The target was a response regulator receiver protein from Cyanophyceae.

Target sequence: MTTRRILVVDDEEFIQEIVQSCFEDIAGWDVITASSGKEGLVKAMKEQPDAIVLDMMMPEMDGMTFLRYLKADPNIQSIPVVLITAKVDFTEPMRLLSLGVAGAIAKPFDPILLVDQVCNYLGW

Starting nanobody, numbered sequentially along the chain: QWQLVESGGGLVQAGGSLRLSCTASGFPISSKIMGWYRQTAGNEREWVAFITRKGIAEYADSVEGRFTISRDNAKNTVYLQMNSLKPEDTAVYYCAAIPERGGGGPAKVYWGQGTPVTVSS

Backbone model:
């Protein structure tokens, strides 16, 4: 049996706790959190998660900049990314393809559907 | 042996308020994410709100600012305070307990029997 390891990158502690609770309690995944893009990149290198769940709206290093750094680093560039975002335009299929992410989930989200959506995007 | 029982539904005028209760027996809600869903005839069940084990709540856009979910673990009860009700809120309201499923399968959701709410103009 393989326990999935997910890195959640979101500067809002409230959102981190919601998403972490869903992934741990519903899916039984091992969840790592980061409160900034910089912390997220460090933890992606150190922990080598099976996927990253990323908020696009963060101060200092937004999700676009995070994705740029992630894709530029051969040690972490292959880690799949699913977005969680309030921005509707990031859920468009052509937009997702241009960002090189596996999918996007709109906030607010149904907790029953969240885990299934992530699994569907990642092929899990 | 697990059971969720909703109460507090009824008929109310638009602009009014109702408080729904959902009491669990056979398991402690303290170990569960708890939620409220609603359904109109011929439609799929729609998510309304959920509350984490730590008491953090999230709401659908259609009810944000009008509805408040809360939990009282000592009474094994979750509540939905519904204010500023609109005719569009008319539905059967279901309480849900979302236990850990374990593994990759879909989460098993425990549902209550539902309590009808009618909001008249």
């Amino acid at each position: 049996m393989t326990t999935r390891r997910i890195l959640v990158v979101d500067d809002e502690e409230f959102i981190q706790e919601i998403v972490q609770s869903c992934f741990e309690d519903i899916a039984g995944w091992d969840v790592i959190t980061a409160s900034s893009g910089k912390e997220g990149l460090v933890k992606a290198m150190k922990e080598q998660p099976d996927a990253i769940v990323l908020d696009m709206m963060m101060p200092e290093m937004d999700g676009m900049t995070f994705l740029r750094y992630l894709k530029a680093d051969p040690n972490i560039q292959s880690i799949p990314v699913v977005l969680i975002t309030a921005k509707v335009d990031f859920t468009e299929p052509m937009r997702l393809l241009s960002l090189g992410v596996a999918g996007a989930i709109a906030k607010p989200f149904d907790p029953i559907l969240l885990v299934d959506q992530v699994c569907n995007y990642l092929g899990w | 042996q697990w059971q969720l029982v909703e109460s507090g539904g009824g008929l109310v005028q638009a602009g009014g308020s109702l408080r729904l209760s959902c009491t669990a027996s056979g398991f402690p809600i303290s170990s569960k994410i708890m939620g409220w869903y609603r359904q109109t005839a011929g439609n799929e069940r729609e998510w309304v709100a959920f509350i984490t084990r730590k008491g953090i709540a999230e709401y659908a856009d259609s009810v944000e600012g009008r509805f408040t979910i809360s939990r009282d673990n000592a009474k094994n009860t979750v509540y939905l305070q519904m204010n500023s009700l609109k005719p569009e809120d008319t539905a059967v309201y279901y309480c849900a307990a979302i236990p850990e499923r374990g593994g990759g399968g879909p989460a098993k959701v425990y549902w209550g029997q539902g309590t009808p709410v009618t909001v008249s103009s």

All structures and outcomes here were computed, not measured in a laboratory.

With I98Y and V109S, affinity was predicted to fall below that of the starting design, the first parent. In the binder's CDR3, Ile98 had rested against target Ile26, Pro111 and Ile112, and Val109 against target Ile112. The mutant could not be placed reliably. Tyrosine may have crowded this hydrophobic patch, or serine covered it poorly, and neither replacement was kept.

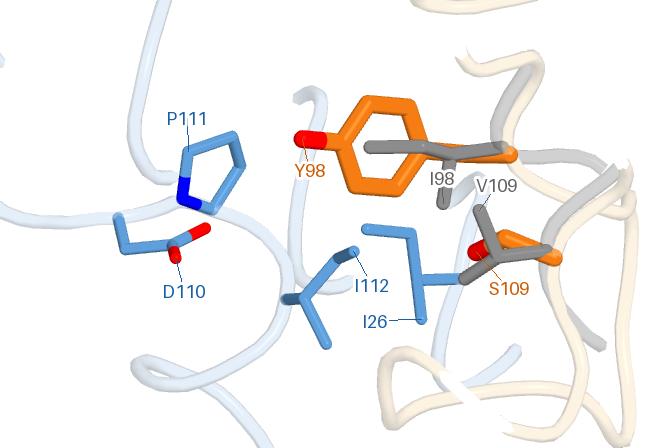
I98Y and V109S beside target Ile26, Pro111 and Ile112, with old side chains gray, new ones orange and target residues blue. Dashes in these pictures mark polar contacts in a single prediction; the description keeps to bonds found in a majority of the models.

Introduced into the parent, F50I and I56L produced a predicted loss in binding. In CDR2, Phe50 had spanned target Ile18, Cys22, Phe109 and Pro111, while Ile56 lay along target Phe14, Glu17 and Ile18. No dependable complex emerged, and the pair was dropped. Isoleucine may have lacked the reach of the aromatic ring, although the two effects could not be separated here.

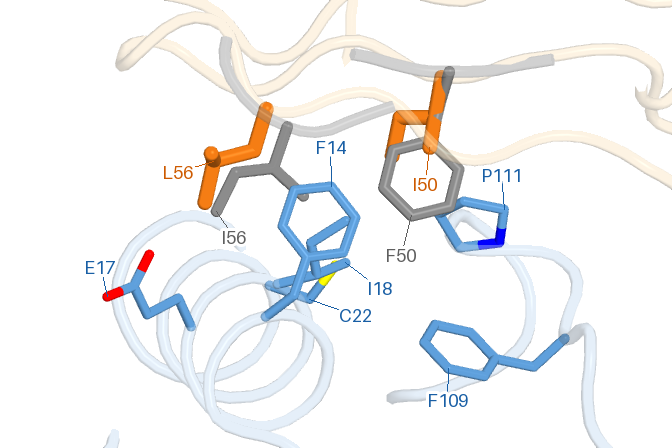
F50I and I56L with target Phe14, Ile18, Cys22 and Phe109.

Carrying E100R, the binder was improved in modelled binding and became the parent. Glu100 in CDR3 had lain against target Asp25, their backbones hydrogen bonded. Arg100 also bonded to that backbone and reached target Gly28. The gain plausibly came from exchanging a negative charge for a positive one near the target's acidic Glu24 and Asp25.

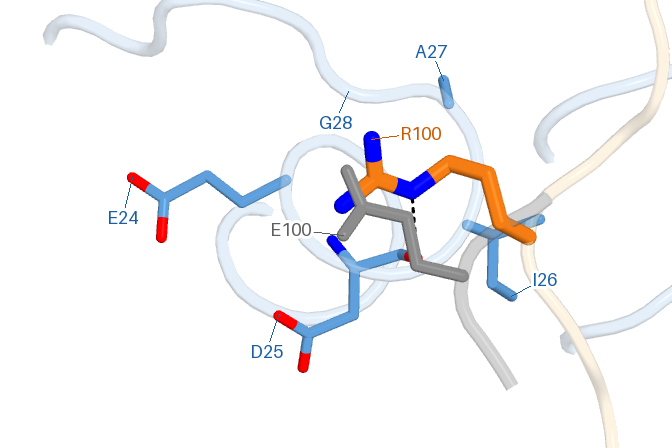
E100R beside target Glu24, Asp25 and Gly28.

With F50Y and R53N, affinity was expected to decrease. Binder Tyr50 held target Ile18 and Pro111 but lost Cys22 and Phe109. In CDR2, Arg53 had formed a salt bridge with target Asp25, whereas Asn53 only grazed target Glu17. The binder shifted: its Ile33 left target Cys22, Asp25 and Ile26 for Ile18, its Lys54 paired with target Glu17, and its Pro99 met target Asp25. These new contacts apparently did not compensate, and the parent stayed.

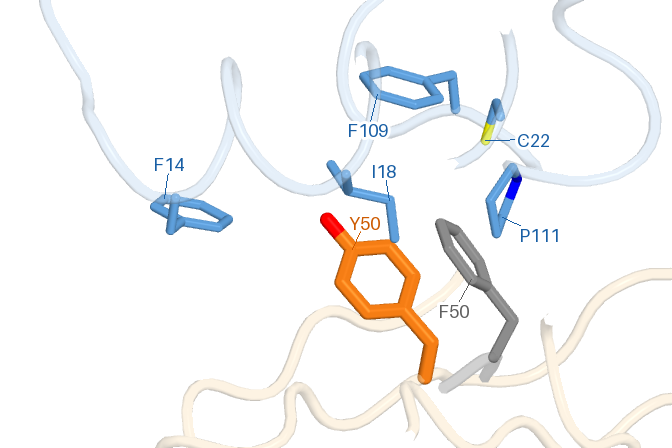
F50Y among target Ile18, Cys22, Phe109 and Pro111.

Placed in the parent, R53H and P106H brought a computed loss in binding and were discarded. Binder His53 made a hydrogen bond to target Asp25 in place of arginine's salt bridge and packing. CDR3 position 106 only brushed target Asp116 with either side chain, so the lost charge pair was the likelier cause.

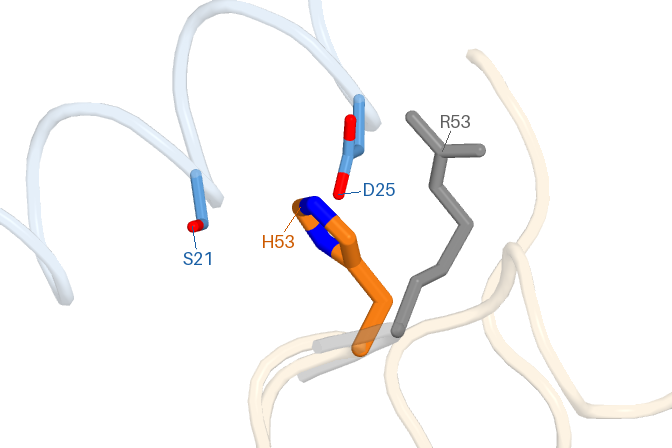
R53H near target Ser21 and Asp25.

Carrying F50P, the binder was severely impaired in predicted binding, and no credible bound arrangement was found. Proline could hardly fill the space that the binder's Phe50 had occupied between target Ile18, Cys22, Phe109 and Pro111, and it may also have distorted the strand. Phenylalanine was retained.

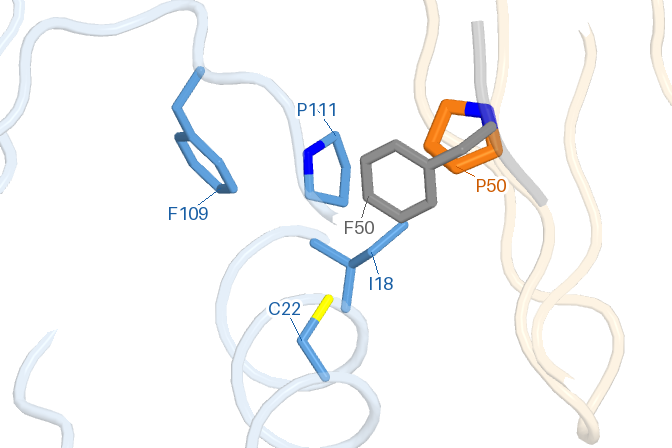
F50P facing target Ile18, Cys22, Phe109 and Pro111.

With T52H and G105N, predicted affinity dropped sharply. Thr52 in CDR2 had sat against target Ser21, while Gly105 in CDR3 had scarcely reached target Asp116. The mutant's position on the target was uncertain. A ring may have been too bulky so near the target helix, or the loop may have needed glycine's flexibility. The parent was kept.

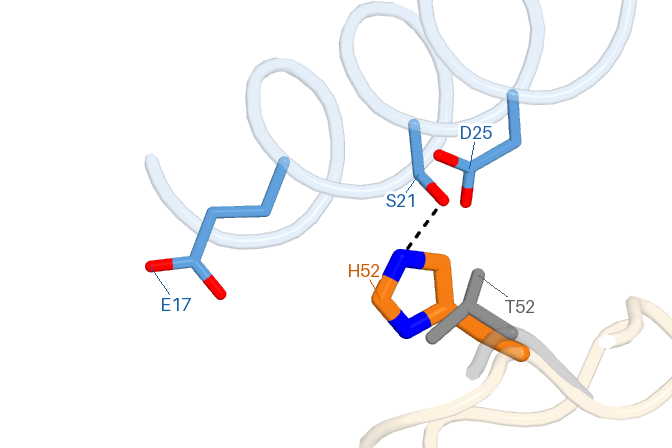
T52H near target Glu17, Ser21 and Asp25.

Introduced into the parent, T52Q and P106N produced a large modelled loss and were set aside. The replacements again altered the binder's contact with target Ser21 and a marginal one with Asp116, and again left no trustworthy complex. This suggested limited room at binder position 52, though that position was never changed alone.

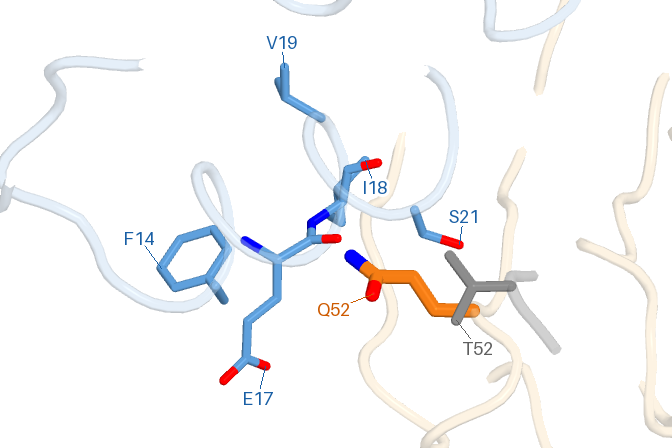
T52Q beside target Glu17, Ile18 and Ser21.

Bearing I98Q and P106K, the binder was predicted to bind far more weakly than the parent, which stayed. Its new contacts could not be resolved. Binder Pro106 had been peripheral, so the more plausible cause was a polar amide where binder Ile98 had met the nonpolar target residues Ile26, Pro111 and Ile112.

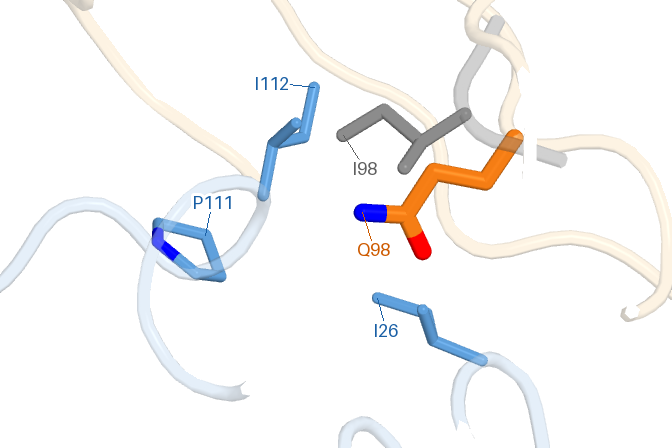
I98Q against target Ile26, Pro111 and Ile112.

With I56L and P99V, affinity was predicted to rise greatly, and this mutant became the parent. Binder Leu56 covered target Phe14, Glu17 and Ile18, as isoleucine had. In CDR3, Pro99 had skimmed target Ile26, and Val99 lightly touched Asp25 as well. Binder Arg101 lost its packing against target Ile26 and its salt bridge to Asp116, so the contacts did not explain the gain. Removing proline may have let the loop settle differently, but neither replacement was tested alone. The result did point to F50I as the likelier liability in the earlier pairing with I56L.

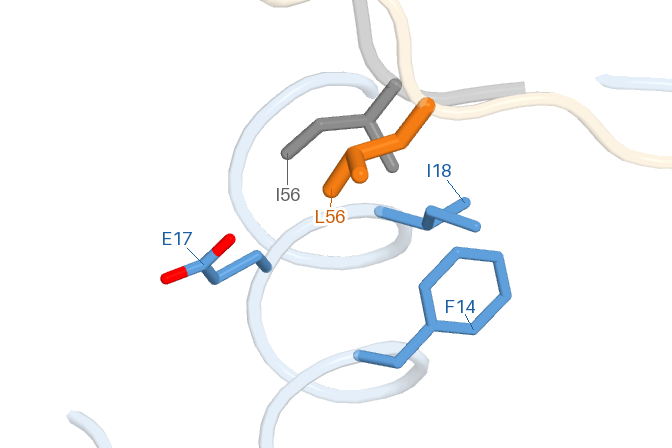
I56L along target Phe14, Glu17 and Ile18.

Added to this parent, E58V and G103L produced essentially no net change in computed binding and were not adopted. Glu58 in CDR2 by now made only glancing contact with target Ile15, Ile18, Pro108 and Phe109. Val58 settled against target Ile18 without evident benefit, and CDR3 position 103 remained at the fringe of target Met1.

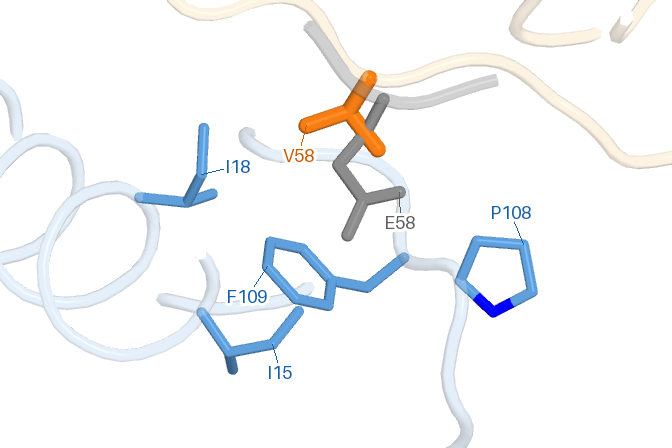
E58V near target Ile15, Ile18, Pro108 and Phe109.

Carrying F50W and E58F, the binder was impaired in predicted binding. Its Phe58 engaged target Phe14, Ile18, Pro108 and Phe109, but its Trp50 held only target Ile18 and Pro111, giving up Cys22 and Phe109. Binder Ile33 also lost target Cys22. The larger rings may have propped the binder away from that part of the helix, and both were dropped.

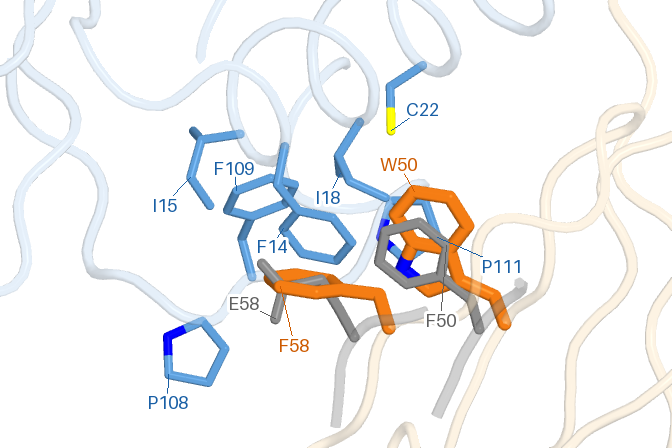
F50W and E58F among target Phe14, Ile18, Cys22 and Phe109.

With P28T and E58I, affinity was expected to decline, and the parent stood. Binder position 28, in CDR1, had no persistent target contact before or after. Binder Ile58 leaned on target Pro108 and Phe109 more firmly than glutamate had. The contacts offered no clear reason for the loss, which might instead have reflected a change in CDR1 shape.

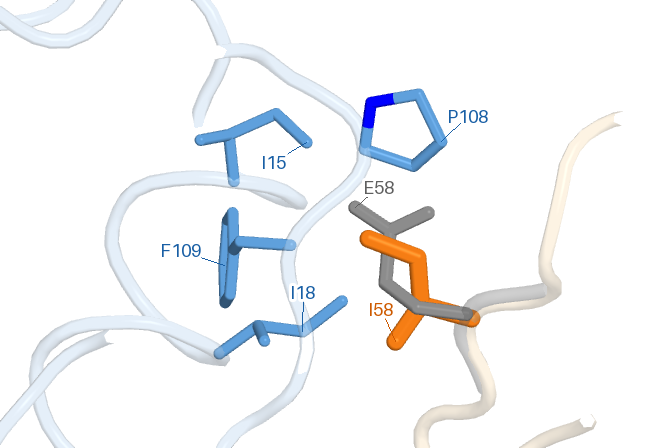
E58I beside target Ile18, Pro108 and Phe109.

Introduced into the parent, R53N and R100T caused a steep predicted loss and were rejected. Binder Asn53 offered target Asp25 a hydrogen bond instead of a salt bridge. In this parent, Arg100 had bonded to the backbone of target Glu24 and lain across Ile26 and Gly28, whereas the shorter Thr100 bonded to and touched only Ile26. Removing both positive charges from this acidic region probably mattered.

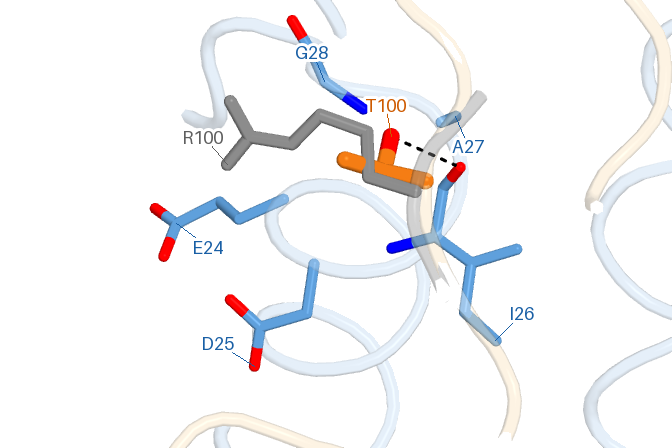
R100T near target Glu24, Ile26 and Gly28.

Carrying R100Q, the binder was about unchanged in modelled binding, so arginine stayed. Gln100 lost the hydrogen bond to the backbone of target Glu24 but still covered target Ile26 and Gly28. Neither that bond nor a positive charge therefore seemed essential here, and the earlier E100R gain may have come mostly from removing the acid.

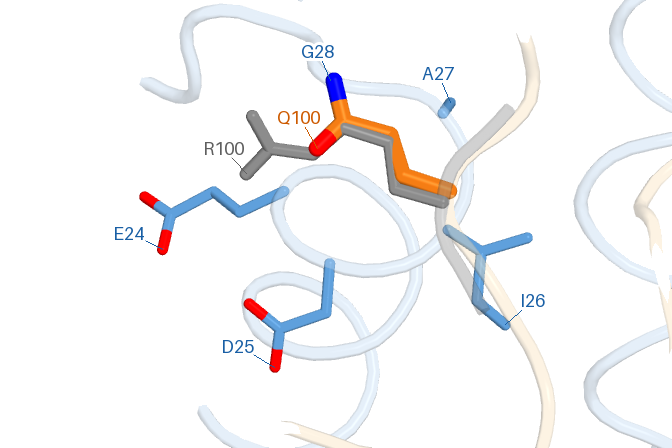
R100Q beside target Glu24, Ile26 and Gly28.

With I29V and E58N, affinity was predicted to increase, and both replacements were kept. Binder position 29, in CDR1, made no lasting target contact with either side chain. Binder Asn58 rested on target Ile18, which glutamate had only grazed. A small neutral residue may have suited this nonpolar edge, but valine had made the same contact in a mutant that gained nothing, so an indirect effect of I29V remained possible.

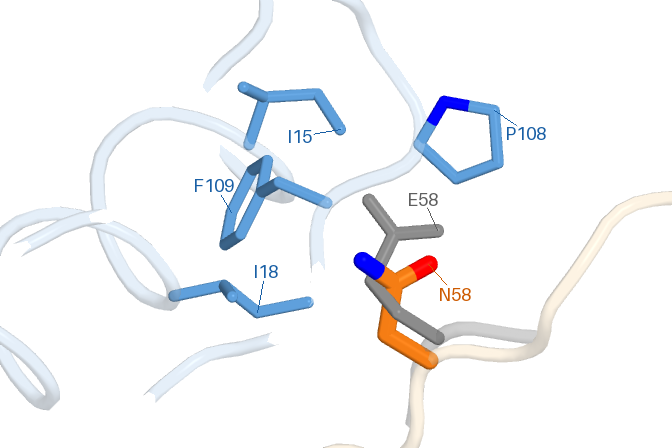
E58N near target Ile15, Ile18, Pro108 and Phe109.

The best design overall carried I29V, I56L, E58N, P99V and E100R. Its interface was modelled with confidence, and its predicted binding was far better than at the start.

Final sequence: QWQLVESGGGLVQAGGSLRLSCTASGFPVSSKIMGWYRQTAGNEREWVAFITRKGLANYADSVEGRFTISRDNAKNTVYLQMNSLKPEDTAVYYCAAIVRRGGGGPAKVYWGQGTPVTVSS

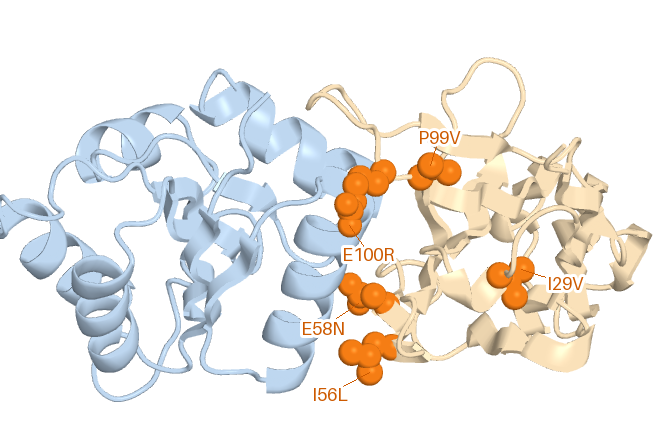
The final complex, with the target pale blue, the binder pale orange and side chains that differ from the start as orange spheres.

The predictions favored a closely fitted hydrophobic center, with binder Phe50 across target Ile18, Cys22, Phe109 and Pro111, and binder Ile98 and Val109 on the patch around target Ile112. Every mutant that altered these fared worse, though only position 50 was changed alone. Binder Ile33, Tyr37 and Trp47 were never varied, but respectively covered the target helix around Cys22, hydrogen bonded to target Asp110 and lay over target Pro108 to Pro111.

Around that center, the predictions favored a binder with a small residue such as threonine at 52, arginine at 53 to pair with target Asp25, and a long, nonacidic side chain such as arginine or glutamine at 100. Leu56 with Val99, and Asn58 with Val29, were supported only as pairs. They argued against resizing Phe50, adding bulk at 52, putting polar groups at 98 or giving up the Arg53 salt bridge, and no mutant with a hydrophobic residue at 58 improved on its parent.